# Substitutions in a minibinder against a helix-turn-helix regulator

The surface covered by the binder took in two helices, a pair of strands and proline-containing loops, with hydrophobic side chains scattered among arginines. It belonged to a helix-turn-helix transcriptional regulator from Eubacteriales, and the 90-residue minibinder met it mainly through its second and third helices.

Target sequence: MENLQDTTINCPYMTMQRLLSGKWTLLILCYLRRGALRFSELMRYMPTLTQATLTKQLRKLENDDLIKRTIYPEVPPRVEYELTETGKELLPVLDTLGQFGMKYLSTHLNIKPEEICSDAGTMDCRCHAIKTK

Starting binder: SEEERLAELLKAFLKADFDVEPDELFHTVIEIEELTTSPKIKKRARELKSYIDAYAALKGEPKYEEAAEEARKKAEEAHEKLKAEIEKEQ

A model of the two together, with the target as the first chain:
């Protein structure tokens, strides 16, 4: 709100672009849809992701108040990440984005339906993360 | 087979140094805990995984510096204990 002269227009679309920026942002939010996860559980779902990259992404999401970190006083401390209420409000938006992504894959990229993740844009999103048999 | 995969993971773990490839170590410990049928190895792997998990989640922030360093030290201790348990059962 405070501002830089004429350049501080509070644009909702630029805000959303910033909130959703980053290669892993959408995927992390989708994994947390089902409840709180530990750092190791997120690493397991994204096996090519380094600890440094995941830390950076989680810190960004926490700073934007989309996720919260809870530290339970166990030995060792149990640290869990979960969506905030603000983060949960994004889930229907992510579902709509996923539906458009499916349409784009099929219509503009001509990807066959059997090659598209069938759960994309549903409440039970398992895209790319959970390799269930 | 899961038995073959576990054998590969245990061998890789015994050769690993705690500080050299921390991402690979973390993934290896996660899989060992999932696949092992040994209650003692499973317990040690869970302990090591839990301390690495805490360290990864807390490191790099001044607010949690002491907790992160303690988790790191305990992870090193747990790493040695898991190695010893694996060697004992072989």
């Amino acid at each position: 709100m405070e501002n830089l002269q004429d350049t501080t227009i509070n644009c909702p679309y630029m805000t959303m672009q910033r909130l959703l920026s980053g290669k892993w942002t959408l995927l992390i939010l989708c994994y947390l849809r089902r409840g709180a996860l530990r750092f190791s559980e997120l690493m397991r779902y994204m096996p090519t992701l380094t600890q440094a990259t995941l830390t950076k992404q989680l810190r960004k999401l926490e700073n934007d108040d989309l996720i919260k970190r809870t530290i339970y006083p166990e030995v060792p401390p149990r640290v869990e990440y979960e969506l905030t209420e603000t983060g949960k409000e994004l889930l229907p938006v992510l579902d709509t984005l996923g539906q458009f992504g499916m349409k784009y894959l099929s219509t503009h990229l001509n990807i066959k339906p059997e090659e598209i993740c069938s759960d994309a844009g549903t409440m039970d999103c398992r895209c790319h993360a959970i390799k269930t048999k | 087979s899961e038995e073959e995969r576990l054998a590969e993971l245990l061998k890789a773990f015994l050769k690993a140094d705690f500080d050299v490839e921390p991402d690979e170590l973390f993934h290896t410990v996660i899989e060992i805990e999932e696949l092992t049928t040994s209650p003692k190895i499973k317990k040690r792997a869970r302990e090591l995984k839990s301390y690495i998990d805490a360290y990864a989640a807390l490191k790099g922030e001044p607010k949690y510096e002491e907790a992160a360093e303690e988790a790191r030290k305990k992870a090193e201790e747990a790493h040695e204990k898991l190695k010893a348990e694996i060697e004992k059962e072989q």

All structures and outcomes here were computed, and none was measured. Each variant was built from, and compared with, the best design so far, called the reference.

## D23P/I30V/L58A

Seemingly, the D23P/I30V/L58A variant's predicted affinity was far below that of the reference, the starting design. D23 had hydrogen-bonded to target Q51, I30 had rested on target S40 and R44, and L58 on target I71 and V79. No reliable pose emerged. Proline cannot reproduce aspartate's hydrogen bonds and the other substitutions trimmed hydrophobic surface, but their effects could not be separated.

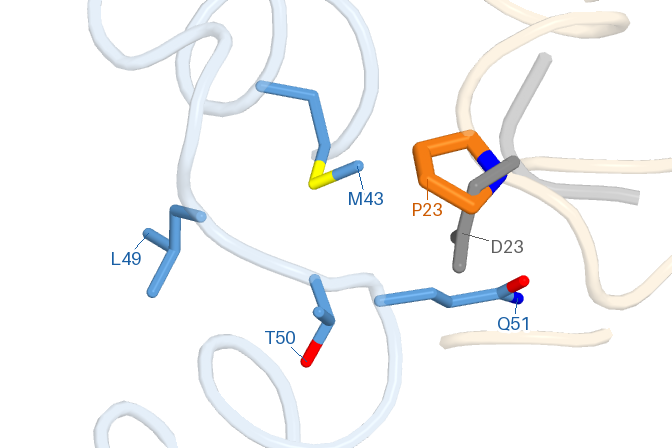
D23P near target T50 and Q51, with the old side chain gray, the new one orange and target residues blue. Each close-up shows one of several predicted models, with close polar atoms joined by dashes; only those that persist from model to model count as bonds in the text.

## D53T

For the D53T variant, predicted binding strength shrank sharply. D53, in helix 3, had lain against target R38 and hydrogen-bonded to the backbone of target F39 and S40. With threonine, the binder could not be placed with confidence, suggesting that this site depended on a carboxylate.

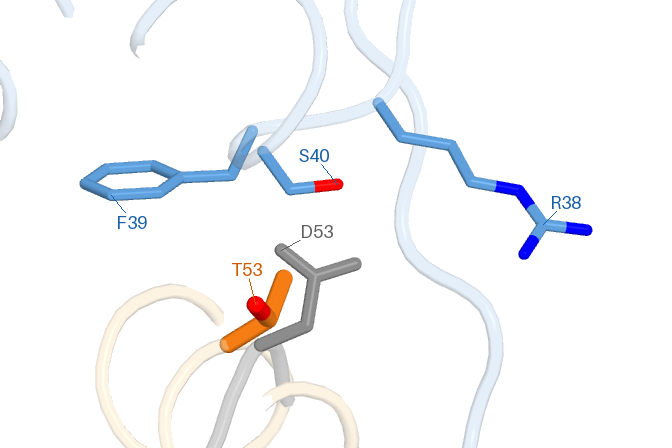
D53T beside target R38, F39 and S40.

## D23Q/S50H/D53Y

The thing to know about D23Q/S50H/D53Y is that it greatly weakened the modelled interaction. It replaced the aspartates bonded to target Q51, F39 and S40, and enlarged the serine touching target P76. The pose became uncertain. Losing D53 might have sufficed, given D53T, but the other substitutions may have contributed.

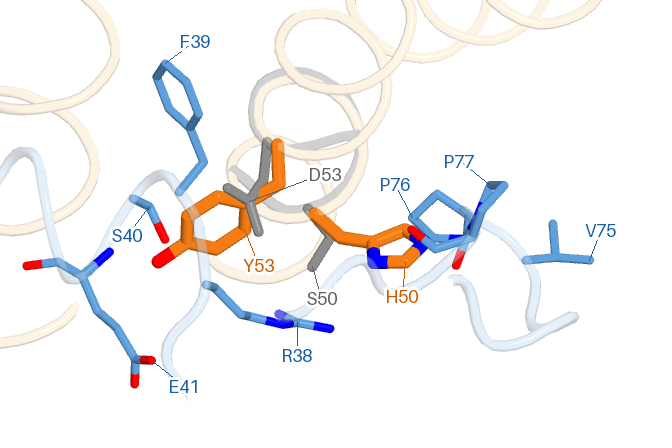
D53Y and S50H, laid onto the reference pose, near target R38, F39, S40 and P76.

## F26S

The F26S variant's predicted affinity was lower than the reference's. F26, in helix 2, had packed against target F39, S40, M43 and Q51, whereas serine only grazed M43. Hydrogen bonds from binder P22 and D23 to target Q51, and from D53 to target F39, also disappeared. The ring had probably both covered hydrophobic surface and steadied its neighbours.

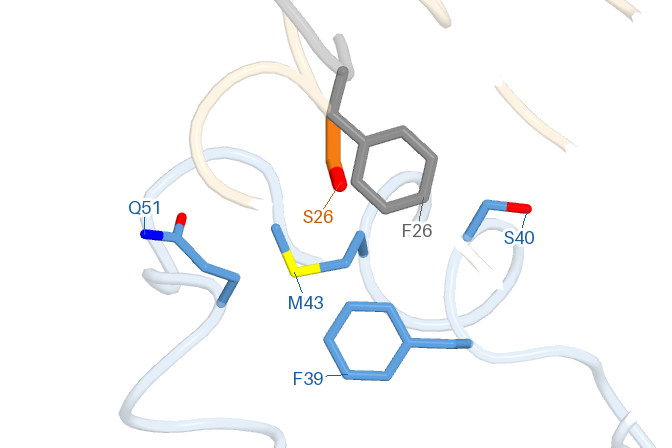
F26S among target F39, S40, M43 and Q51.

## F26E

With F26E, computed binding strength fell. Glutamate still reached target F39, S40 and M43, but not Q51, and the bonds from binder P22 to target Q51 and D53 to target F39 were lost. Length alone seemed insufficient, probably because a charge is costly to bury against phenylalanine and methionine.

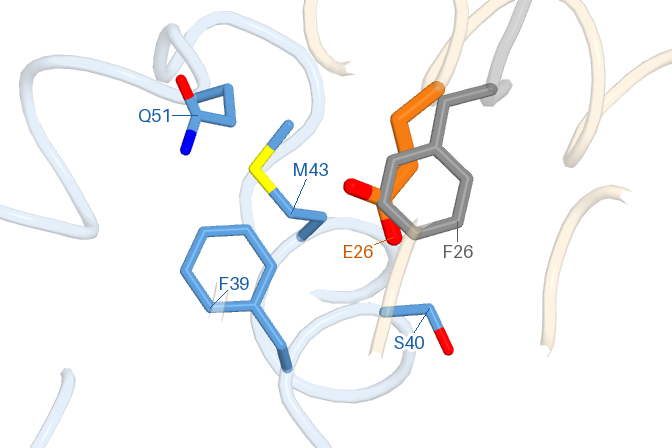
F26E among target F39, S40, M43 and Q51.

## A56M

A56M weakened the predicted interaction. Alanine in helix 3 had touched target F39, and methionine extended to target Q51 as well. Yet binder P22 and D53 again lost their bonds to Q51 and F39, respectively, so the extra bulk may have nudged the partners out of alignment.

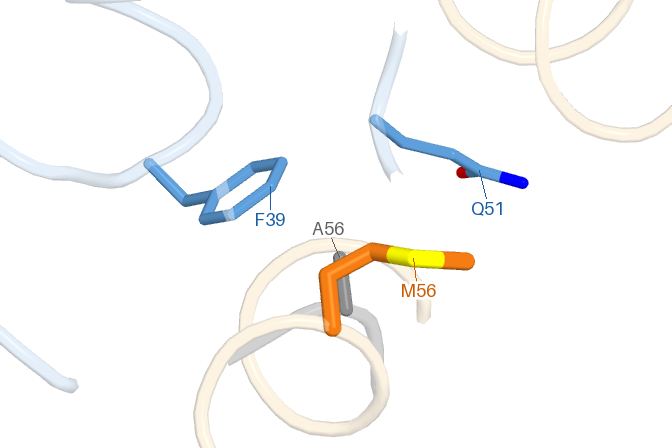
A56M beside target F39 and Q51.

## A57E

Affinity was predicted to be lower for A57E than for the reference. A57 had sat against V79 and Y81 on a target strand, its backbone bonded to target R69. Glutamate kept these contacts, reached target F39 and hydrogen-bonded to Y81. However, binder S50, D53 and L58 lost contacts with target P76, F39 and I71, respectively, suggesting that a longer side chain shifted helix 3.

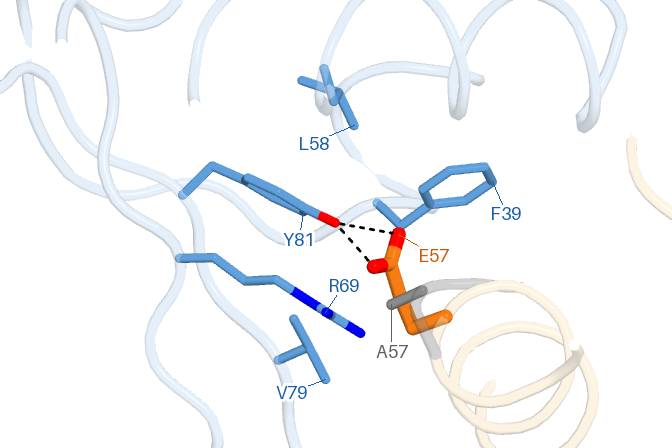
A57E near target F39, R69, V79 and Y81.

## D53E

For the D53E variant, predicted binding strength grew. Glutamate gave up aspartate's bonds to the target backbone but formed a salt bridge with target R38 and a hydrogen bond with target S40. The backbone of binder A56 also bonded to target T55. The extra methylene probably brought the charge within reach of the arginine. This variant became the reference.

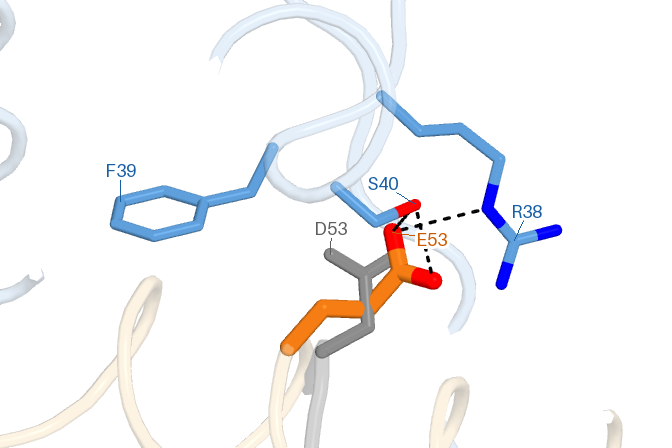
D53E beside target R38, F39 and S40.

## E34Y/E53M/E61R

E34Y/E53M/E61R severely weakened the modelled interaction. Each glutamate had paired with target arginine: E34 with R44, E53 with R38, and E61 with R59 and R69. No dependable binding arrangement was found. Removing acids from a basic surface while adding a positive charge was a plausible cause, though no single substitution could be blamed.

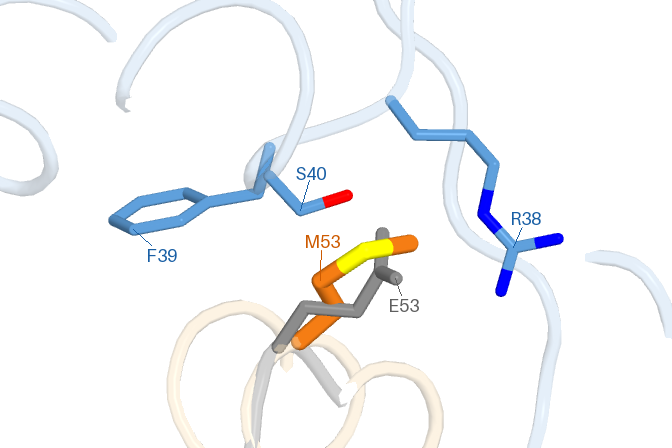
E53M, laid onto the reference pose, beside target R38, F39 and S40.

## F26L

The F26L variant's predicted affinity was about the same as the reference's, so phenylalanine stayed. Leucine kept the packing against target F39, M43 and Q51, though not S40. Binder Y51 gained contact with target P77, while A56 lost its bond to target T55. Set beside serine and glutamate, leucine suggested that hydrophobic bulk mattered more here than aromaticity.

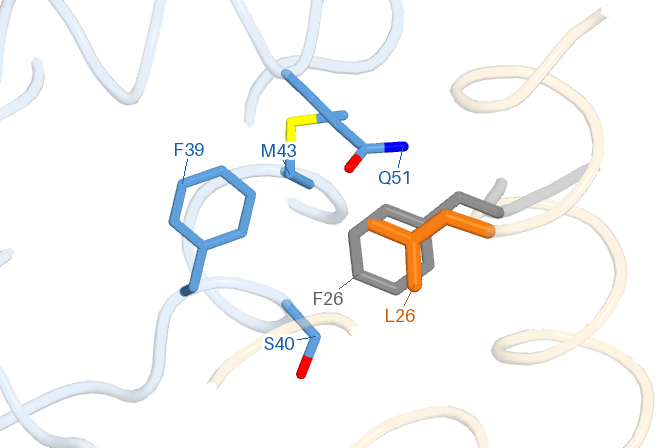
F26L among target F39, S40, M43 and Q51.

## H27R

With H27R, computed binding strength rose. Histidine in helix 2 had packed against target M43 and P47 and bonded to the backbone of target P47 and L49. Arginine preserved all this and also bonded to the backbone of target M43 and M46. Its long reach and multiple donors probably suited the carbonyls exposed where a target helix gave way to a loop. H27R joined D53E in the reference.

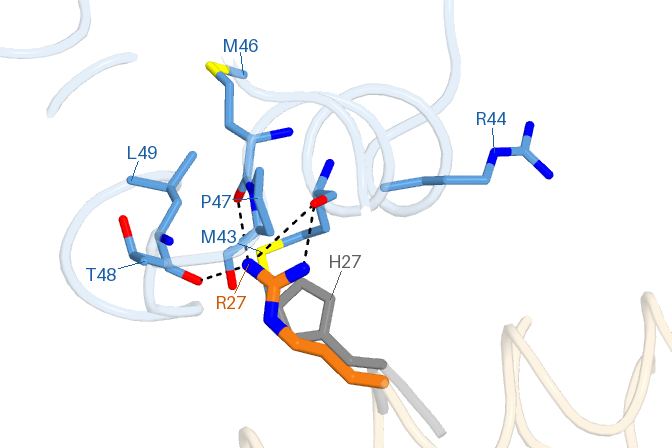
H27R near target M43, M46, P47 and L49.

## K49I/A54L/K63E

The thing to know about K49I/A54L/K63E is that it strengthened the predicted interaction. In helix 3, A54 had touched only target P77, while leucine also reached target I71 and V79; binder L58 and Y64 lost contact with I71. I49 only brushed target S40, where lysine had packed, and loop position 63 had no stable contact before or after.

Filling the hydrophobic patch was the likeliest explanation, but A54L was never tested alone, and the binder's more negative charge might also have helped. All three substitutions were carried forward.

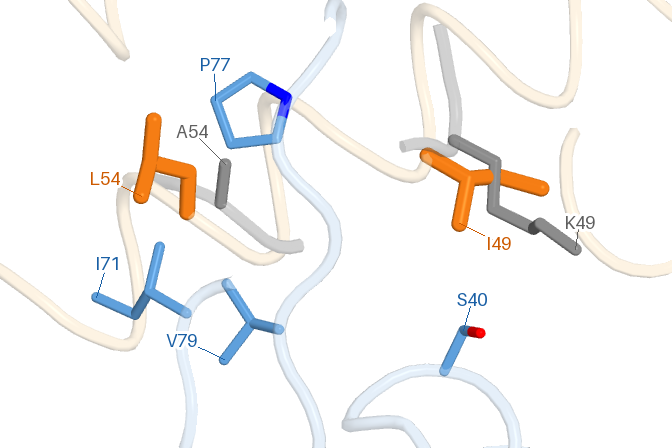
A54L and K49I near target S40, I71, P77 and V79.

## A57K

The A57K variant's predicted affinity was far lower than the reference's. The backbone bonds to target R59 and R69 survived, but lysine left target V79 for I71 and R69, bringing like charges together. Binder L54 lost its hold on I71 and V79. Repulsion probably contributed, but since glutamate had also fared poorly here, size seemed part of the problem.

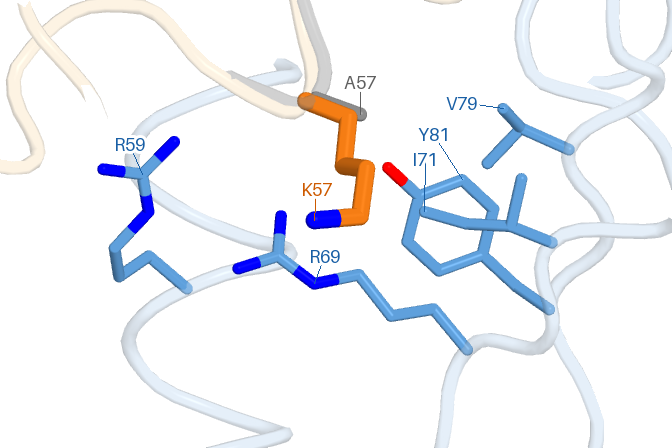
A57K near target R59, R69, I71 and V79.

## E61P

For the E61P variant, predicted binding strength held roughly steady, and the reference was kept. Proline in this binder loop still lay against target R59 but could not form glutamate's salt bridge with it. That ion pair apparently added little, perhaps because water competed for it.

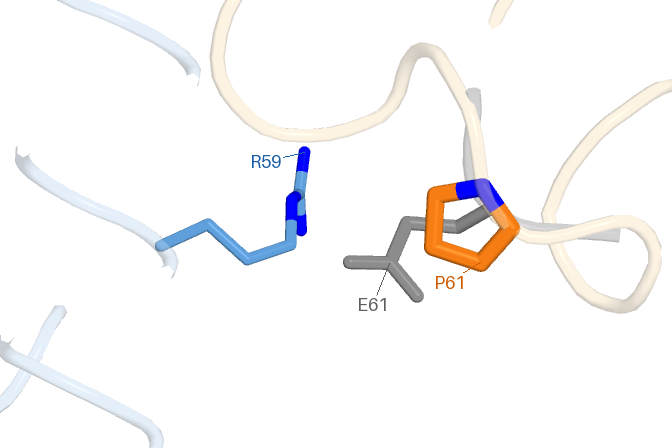
E61P beside target R59.

## Y64D

Y64D left the modelled interaction essentially alone and was not adopted. This loop tyrosine had already lost its contact with target I71, and aspartate made no lasting contact either, which probably explained the tolerance.

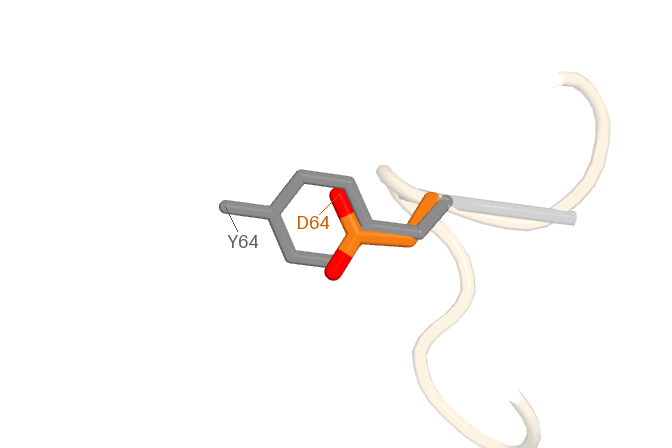
Y64D, with no target residue close enough to be drawn.

## E53K

Predicted affinity for E53K was far below that of the reference. E53 had formed a salt bridge with target R38 and bonded to both the side chain and backbone of target S40. With lysine, no trustworthy pose remained. A positive group would be expected to repel R38 and could not accept those hydrogen bonds.

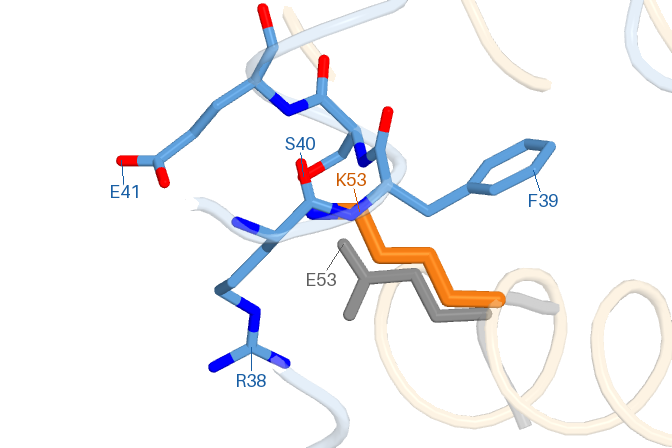
E53K, laid onto the reference pose, near target R38, F39 and S40.

## The resulting design

The best design overall carried H27R/K49I/D53E/A54L/K63E. It had a confidently modelled interface and was predicted to bind far better than the starting design.

Final binder: SEEERLAELLKAFLKADFDVEPDELFRTVIEIEELTTSPKIKKRARELISYIELYAALKGEPEYEEAAEEARKKAEEAHEKLKAEIEKEQ

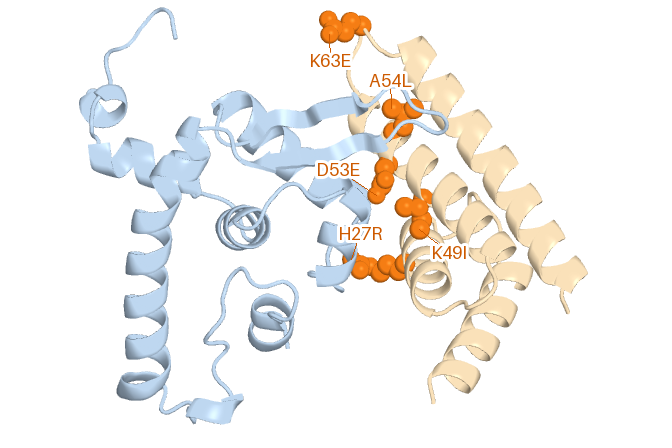
The final complex, with the target pale blue, the binder pale orange and side chains differing from the start as orange spheres.

## What the target wants from a binder

The predictions favored an acid at binder position 53, preferably glutamate, facing target R38 and S40. They favored phenylalanine or leucine at 26, over target F39 and M43, and arginine at 27, bonding to the target backbone between M43 and L49. Leucine at 54 fitted target I71, P77 and V79, although its benefit was never isolated. Binder D23 and E34 kept their bonds to target Q51 and R44, but neither was tested alone. Loop positions 61 and 64 tolerated the single substitutions tried.

The predictions argued against losing the acid at 53, placing small polar or charged residues at 26, and enlarging the alanines at 56 and 57, especially with a positive charge beside target R69.